Editing a nanobody against a Spo0A C-terminal domain-containing protein

The target is a sporulation initiation factor Spo0A C-terminal domain-containing protein, possibly a single domain of it.

Target sequence: MERKIRKILVELGMKQYLPGFQYIIEVEMLMFENRNRRLSEIYRIIGEEHSTKEKSVYQAIKWVVGNINTTTELYKKINETDKPVSIYMFVNSLYLYLWEDRKNED

Starting nanobody: QVQLQESGGGLVQAGGSLRLSCAASGSTGSIAYMGWYRQAPGKEREFVAGIRRLGSTRYADSVKGRFTISRDNDTVYLQMNSLKPEDTAVYYCAAIQFSGEGETVVHEYWGQGTQVTVSS

A model of the two together, with the target as the first chain:
Amino acid sequence: MERKIRKILVELGMKQYLPGFQYIIEVEMLMFENRNRRLSEIYRIIGEEHSTKEKSVYQAIKWVVGNINTTTELYKKINETDKPVSIYMFVNSLYLYLWEDRKNED
Amino acid sequence: QVQLQESGGGLVQAGGSLRLSCAASGSTGSIAYMGWYRQAPGKEREFVAGIRRLGSTRYADSVKGRFTISRDNDTVYLQMNSLKPEDTAVYYCAAIQFSGEGETVVHEYWGQGTQVTVSS
């Protein structure tokens, strides 16, 4: 799962050295772990893991989402548009894209 | 709550066709995705086809060009043409629903499945 998310984010043009890159991977993995978590709880969990505040996690994610190349075929497959989307739309659309291909784990 | 009911499975000869239906009922207004998955005896459940709320479709490579997913309101269809014995499986309908704007709580629903058997 993590390797697949990383490949998608790189293909979207997201810079791996930015903190928000890793945070998005962790957001998605936490969503797959427990489907009932709210995004604010997810950001808080990530913040505790990285010794930073919930708001800092959100801002780091906002930065990297704002720098995505929206013109790629992959972006259109994930978001059903070639226009910028909100963080909520991006995280949910990426989750759904990953969920569509998910197999039962052995 | 969302409930999914599959229909249209059965026995068909190789090269034949079947059309599966999945009707969603209940609180369906926030369904973001509906899709078909299949599980053959002794194999893992695998993705077949999916359709997003705005109409974007995806297919597994093994069914591309033979299967077509479509949506009419809260019912999705899977048209299966040129069926092969390898397509024999229980076919499951699934739906993903997002619970509300501003907070992500994901609900996953599955139907009970419908058997498709393709004889040689």
């Amino acid at each position: 799962m993590e390797r697949k998310i990383r490949k998608i984010l790189v293909e979207l043009g997201m810079k791996q050295y930015l903190p928000g890159f890793q945070y998005i991977i962790e957001v998605e993995m936490l969503m797959f772990e427990n489907r009932n978590r709210r995004l604010s709880e997810i950001y808080r969990i990530i913040g505790e893991e990285h010794s930073t505040k919930e708001k800092s996690v959100y801002q780091a994610i906002k930065w990297v989402v704002g720098n995505i190349n929206t013109t790629t075929e992959l972006y259109k497959k994930i978001n059903e548009t070639d226009k910028p989307v909100s963080i909520y739309m991006f995280v949910n659309s990426l989750y759904l894209y990953l969920w569509e291909d998910r197999k039962n784990e052995d | 709550q969302v409930q999914l009911q599959e229909s249209g499975g059965g026995l068909v000869q190789a090269g034949g066709s079947l059309r599966l239906s999945c009707a969603a009922s209940g609180s369906t207004g926030s369904i973001a995705y509906m899709g078909w998955y299949r599980q053959a005896p002794g194999k893992e459940r695998e993705f077949v086809a999916g359709i997003r709320r705005l109409g974007s479709t995806r297919y597994a490579d093994s069914v591309k060009g033979r299967f077509t997913i479509s949506r009419d309101n809260d019912t999705v269809y899977l048209q299966m043409n040129s069926l092969k014995p390898e397509d024999t499986a229980v076919y499951y309908c699934a739906a993903i629903q997002f619970s509300g704007e501003g907070e992500t709580v994901v609900h996953e629903y599955w139907g009970q499945g419908t058997q498709v058997t393709v004889s040689s």

Residues are numbered sequentially along each chain, without an antibody numbering scheme. Nothing here was tested at the bench: all structures and effects on binding are model predictions.

The starting nanobody lies against the target's helical residues L96, W99 and E100, meeting them with Y33 of CDR1, I96 of CDR3 and framework residues Y37, F47 and W110. CDR2 reaches the target's loop residue E80, while CDR3 runs past N92 and Y95 to the R35–R38 loop. Each step edits the nanobody's best design so far, called the baseline.

Step 1. Y33K replaces a CDR1 tyrosine that packs on the target's L96, W99 and E100. The predicted result is a large loss of binding relative to the baseline, which stands. The variant cannot be placed reliably on the target. A charged amine probably suits the nonpolar surface of L96 and W99 poorly, even with E100 nearby.

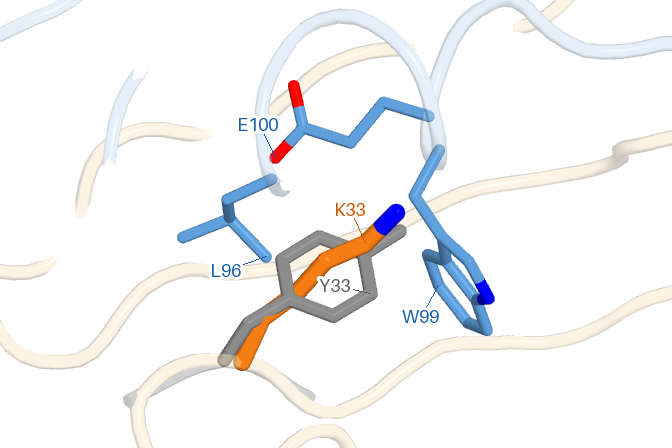
Y33K beside L96, W99 and E100, with the old side chain gray, the new one orange and target residues blue. These views use one predicted model apiece and draw its polar contacts as dashes; the text follows the consensus of the predictions, so the two can differ.

Step 2. L54Y/G102M changes a CDR2 leucine resting on the target's E80 and a CDR3 glycine that grazes its Y88. The model expects a tighter hold, and both edits enter the baseline. Y54 packs on E80 and hydrogen-bonds to it through the backbone, M102 packs on Y88, and the binder's T104 gains a bond to the target's L39 backbone. Fuller packing may explain the gain, though neither edit can be credited alone.

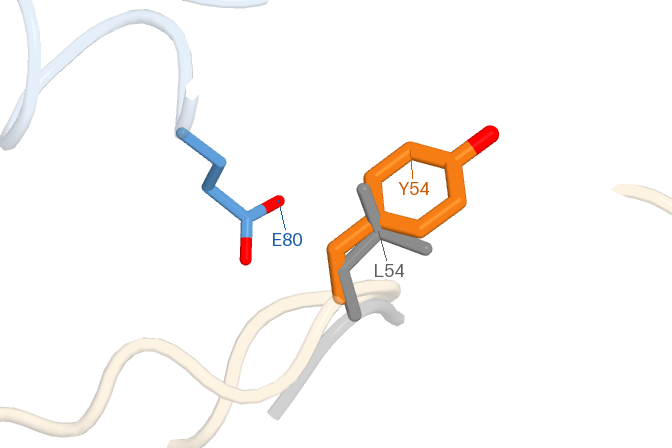
L54Y with the target's E80.

Step 3. E103S replaces a CDR3 glutamate that makes a salt bridge with the target's R38 and a backbone hydrogen bond to N92. The edit is predicted to enhance affinity and is carried forward. Serine keeps the backbone bond and gives up the bridge. The contacts do not explain the gain, though an exposed ion pair may be worth little, and a small residue may fit the loop better.

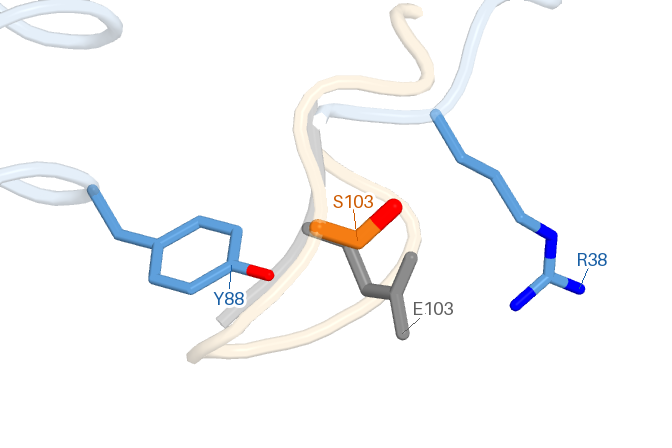
E103S with the target's R38 and Y88.

Step 4. Y54G/T104G removes the tyrosine ring at the target's E80 and a CDR3 threonine that packs on M31, L39 and Y88 while bonding to the R37 and L39 backbones. Computed affinity falls sharply, and the baseline stays. G54 keeps only its backbone bond, and G104 merely skims the target. New polar contacts elsewhere apparently cannot repay the lost packing.

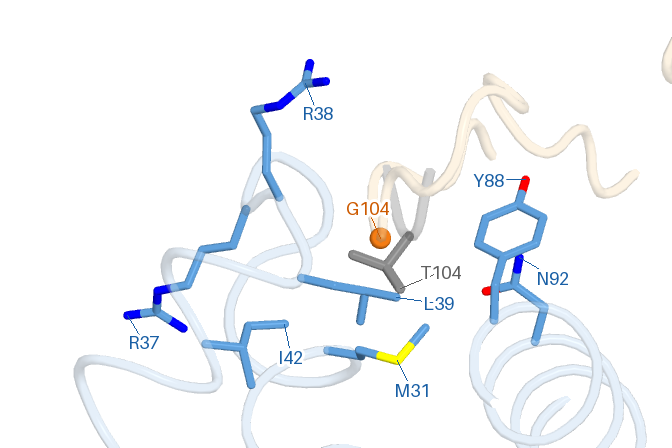
T104G among the target's M31, R37, R38, L39, I42, Y88 and N92.

Step 5. G55R/F98Y alters a CDR2 glycine whose backbone bonds to the target's E80 and a CDR3 phenylalanine lying on N92, Y95 and L96. The variant is predicted to be a much weaker binder and is dropped. R55 loses the backbone bond without forming a salt bridge, and Y98 packs only on N92. The turn may need glycine's flexibility, or the added hydroxyl may displace the ring.

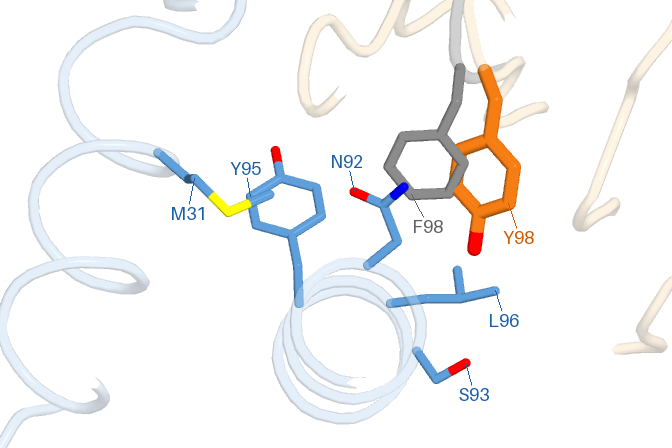
F98Y with the target's M31, N92, S93, Y95 and L96.

Step 6. S56K/E108Y changes a CDR2 serine hydrogen-bonded to the target's E80 and a CDR3 glutamate that pairs with R35 and bonds to W99. Modelled binding is weaker than in the baseline, which is retained. K56 loses the side-chain bond to E80 and lies against the positive K77. Y108 adds packing and a hydrogen bond at Y95 but forfeits the salt bridge. Poorer charge matching at either site could be responsible.

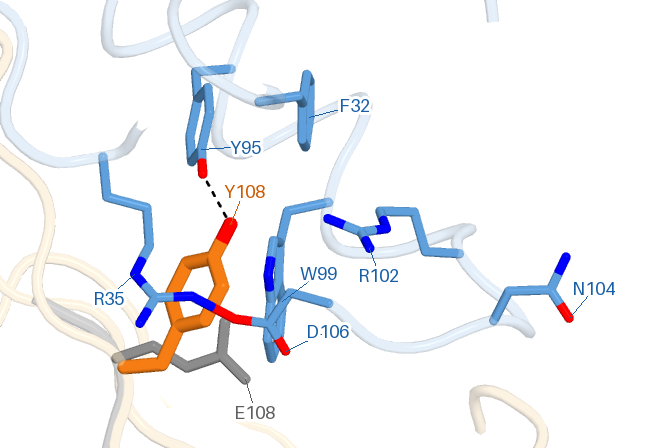
E108Y with nearby target residues, including R35, Y95, W99 and R102.

Step 7. I96V/F98Y edits the CDR3 isoleucine on the target's L96 and W99, along with the phenylalanine on N92, Y95 and L96. The prediction is a large loss, so neither edit is kept. V96 retains both partners. Y98 bonds to the N92 backbone but again leaves Y95 and L96, which casts suspicion on the tyrosine.

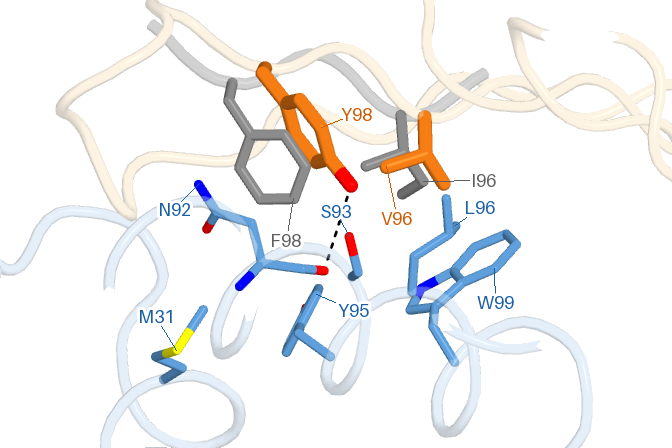
F98Y and I96V with target residues including N92, Y95, L96 and W99.

Step 8. G50R/I96T replaces a CDR2 glycine just within reach of the target's E100 and the isoleucine on L96 and W99. With these edits, the target is expected to be held far more weakly, and the baseline stands. No dependable pose emerges. Arginine may be too bulky here, and threonine brings a hydroxyl to a nonpolar patch.

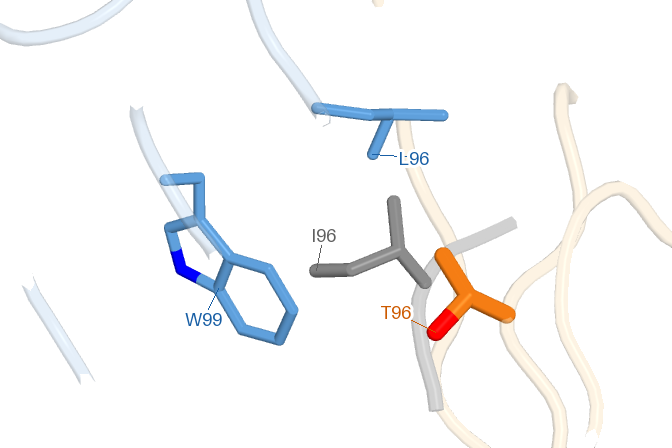
I96T with the target's L96 and W99.

Step 9. Y33G/I96D changes both residues that pack jointly on the target's L96 and W99; the tyrosine also bonds to E100. The pair is predicted to reduce affinity severely and is discarded. The model finds no convincing placement. Removing a ring and putting a carboxylate next to the gap probably dismantles the hydrophobic center.

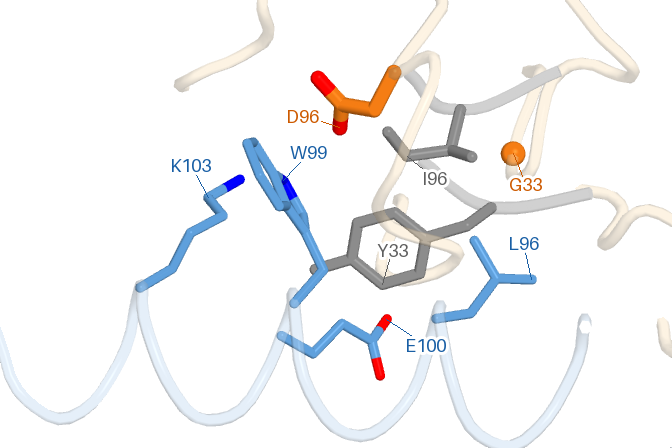
Y33G and I96D with the target's L96, W99, E100 and K103.

Step 10. A32G/Y33L edits a CDR1 alanine at the fringe of the target's L96 and the tyrosine on L96, W99 and E100. Predicted affinity rises, and this variant becomes the baseline. L33 packs on the same residues without the tyrosine's hydrogen bond, while framework Y37 gains a bond to the W99 backbone. Leucine may let the helix settle closer, although G32 could also contribute.

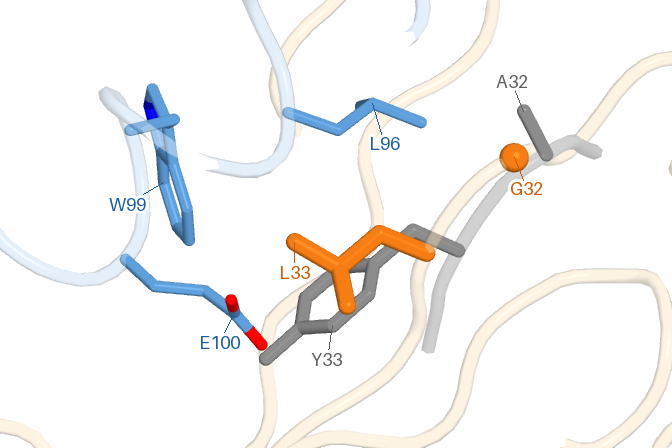
Y33L and A32G with the target's L96, W99 and E100.

Step 11. I51V/Q97G changes a CDR2 and a CDR3 residue, neither in lasting contact with the target. The variant is computed to be about as strong a binder as the baseline, which stays. The new residues also make no lasting contact, and the binder's L33 loses its packing on W99 at no evident cost.

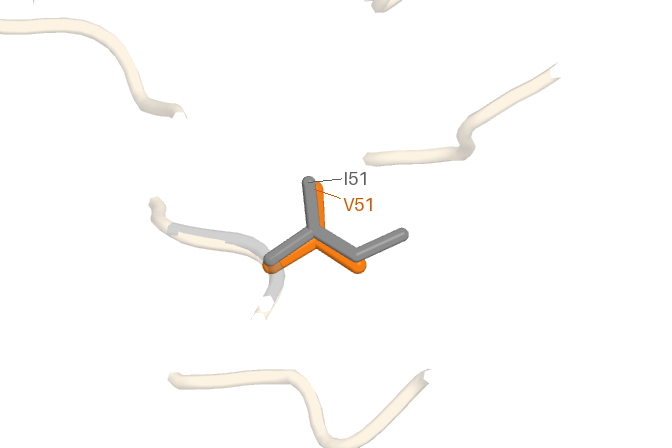
I51V, with no target residue near enough to draw.

Step 12. I51V alone shortens the same CDR2 isoleucine, which has no regular partner on the target. Predicted binding roughly matches the baseline, and the edit is not adopted. V51 only brushes the target's E100, so the missing carbon probably matters little to the interface.

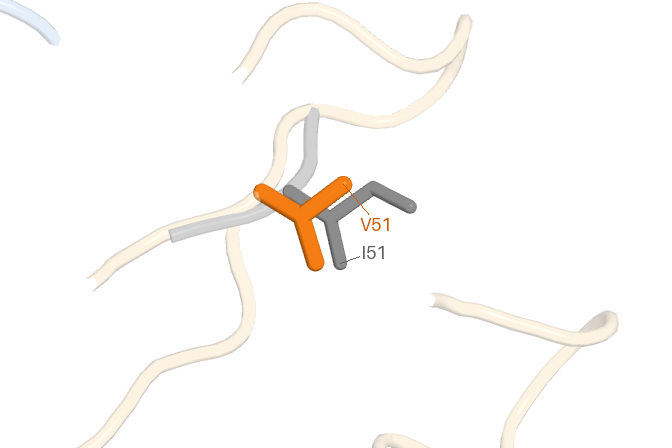
I51V alone, with no target residue close enough to show.

Step 13. I96V/G100S edits the isoleucine on the target's L96 and W99 and a CDR3 glycine without a stable contact. The computed result is near parity, leaving the baseline unchanged. V96 keeps its packing, and S100 finds no partner. Valine thus seems tolerable, which further implicates F98Y in step 7, although the baseline then was different.

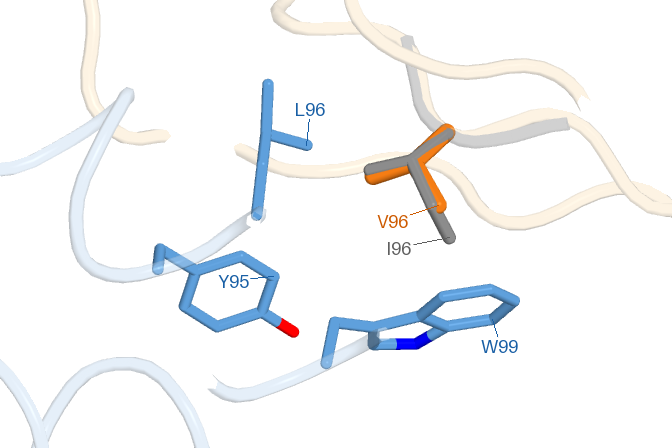
I96V with the target's Y95, L96 and W99.

Step 14. L33Y/R52Y restores the CDR1 tyrosine in place of the leucine on the target's L96, W99 and E100, and replaces a CDR2 arginine that packs on E80 and L96 and bonds to the I78 backbone. The model expects a weaker hold, so both edits are dropped. Y52 trades the I78 bond for one to E100, while the binder's Y37 loses its bond to W99 and R58 its links to D101 and the Y97 backbone. The two rings may crowd the helix.

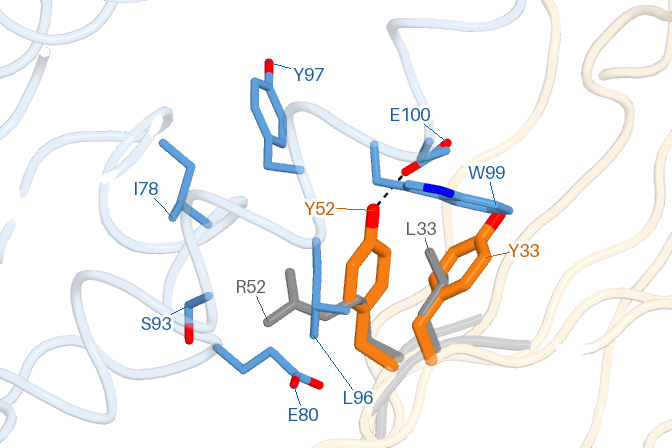
R52Y and L33Y with target residues including I78, E80, L96, W99 and E100.

Step 15. L33G/G50S removes the leucine side chain from the target's L96, W99 and E100 and enlarges the glycine at the edge of E100. These edits are predicted to reduce affinity greatly and are not kept. S50 bonds to E100 and the binder's R52 pairs with it, but G33 hardly reaches L96. Polar gains seem unable to replace the hydrophobic packing.

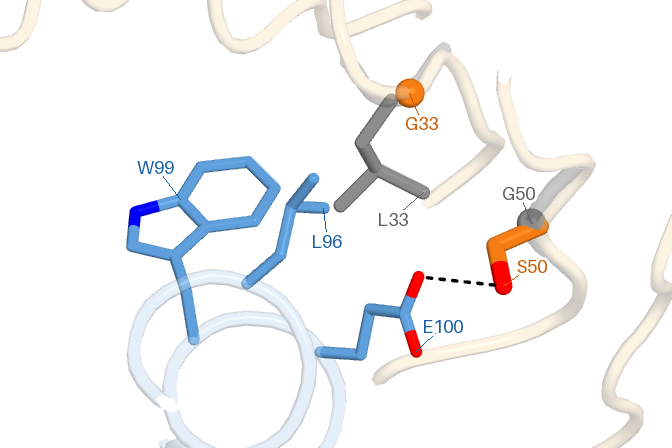
L33G and G50S with the target's L96, W99 and E100.

Step 16. S103E/T104V changes the serine whose backbone bonds to the target's N92 and the threonine bonded to the R37 and L39 backbones. Modelled affinity drops steeply, and the baseline remains. E103 recovers the R38 salt bridge but loses the N92 bond. V104 still packs on M31, L39 and Y88 but loses threonine's hydrogen bonds. Step 3 already disfavors glutamate, and the missing hydroxyl likely adds to the cost.

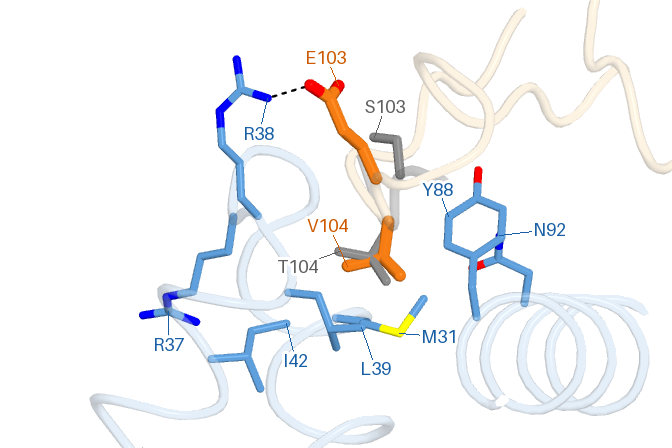
T104V and S103E with target residues including R37, R38, L39, Y88 and N92.

Step 17. S103W puts tryptophan in place of the serine bonded through its backbone to the target's N92. The variant is predicted to be a far weaker binder and is set aside. W103 lies on R38, but the N92 bond disappears, as do the binder's M102 packing on Y88 and T104 bond to R37. The bulky ring probably shifts the loop.

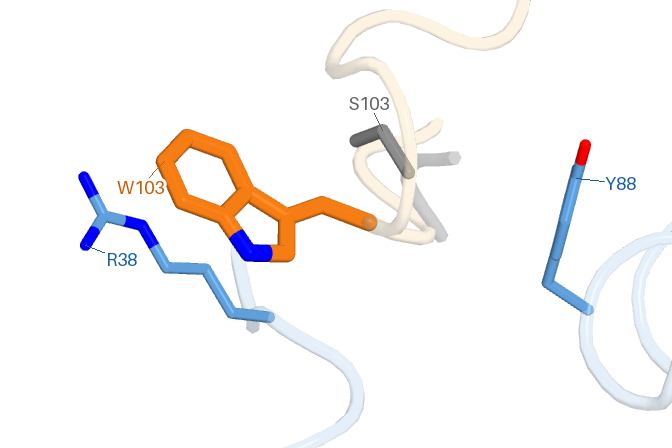
S103W with the target's R38 and Y88.

Step 18. L33V/R58Q shortens the leucine on the target's L96, W99 and E100 and replaces a CDR2 arginine that pairs with E100 and D101, bonds to the Y97 backbone and sits near the like-charged K77. Predicted binding is weaker than in the baseline, which stands. V33 keeps its partners, and Q58 hydrogen-bonds to E100, but the salt bridges go and the binder's E108 leaves W99. The lost charge is a plausible cause, though valine may share responsibility.

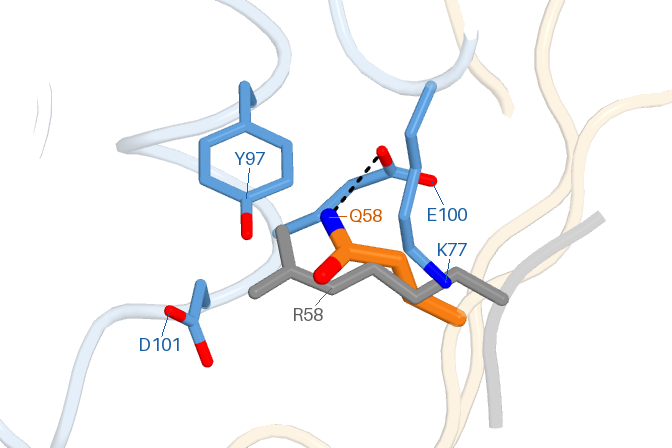
R58Q with the target's K77, Y97, E100 and D101.

The best design is the baseline from step 10, carrying A32G/Y33L/L54Y/G102M/E103S. It is predicted to bind far better than the start, with a confidently modelled interface.

Final nanobody: QVQLQESGGGLVQAGGSLRLSCAASGSTGSIGLMGWYRQAPGKEREFVAGIRRYGSTRYADSVKGRFTISRDNDTVYLQMNSLKPEDTAVYYCAAIQFSGEMSTVVHEYWGQGTQVTVSS

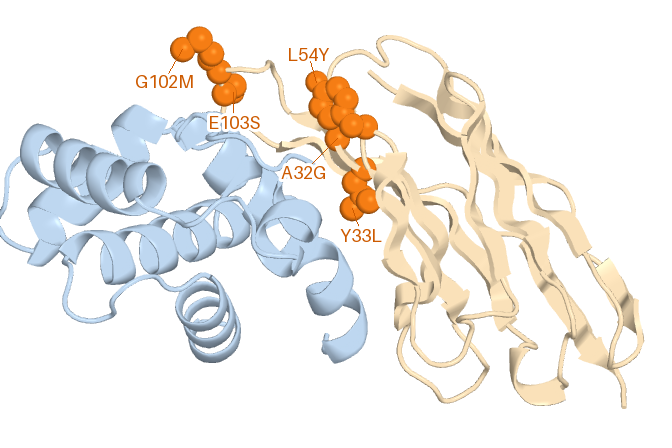
The final complex, with the target pale blue, the binder pale orange and the side chains changed from the start as orange spheres.

The predictions favor a hydrophobic center over the target's N92–W99 stretch. On the binder, that means leucine at 33 (tested with G32), isoleucine or valine at 96 and phenylalanine at 98, with framework Y37, F47 and W110 packing around the target's W99 and E100.

At the edges, the favored design matches charges and backbone groups. The binder's R58 meets the target's E100 and D101, E108 meets R35, and R52 bonds to I78, while Y54, G55 and S56 cradle E80. In CDR3, it has methionine at 102 against the target's Y88, a small serine at 103, and threonine at 104 to supply both packing and hydrogen bonds near L39.

The predictions disfavor lysine at 33 and a large residue at 103. Evidence from paired edits also argues against glycine at 33 or 104, polar residues at 96 and tyrosine at 98. A new salt bridge or hydrogen bond is unlikely to improve predicted binding if it costs packing or the loop's fit against the target.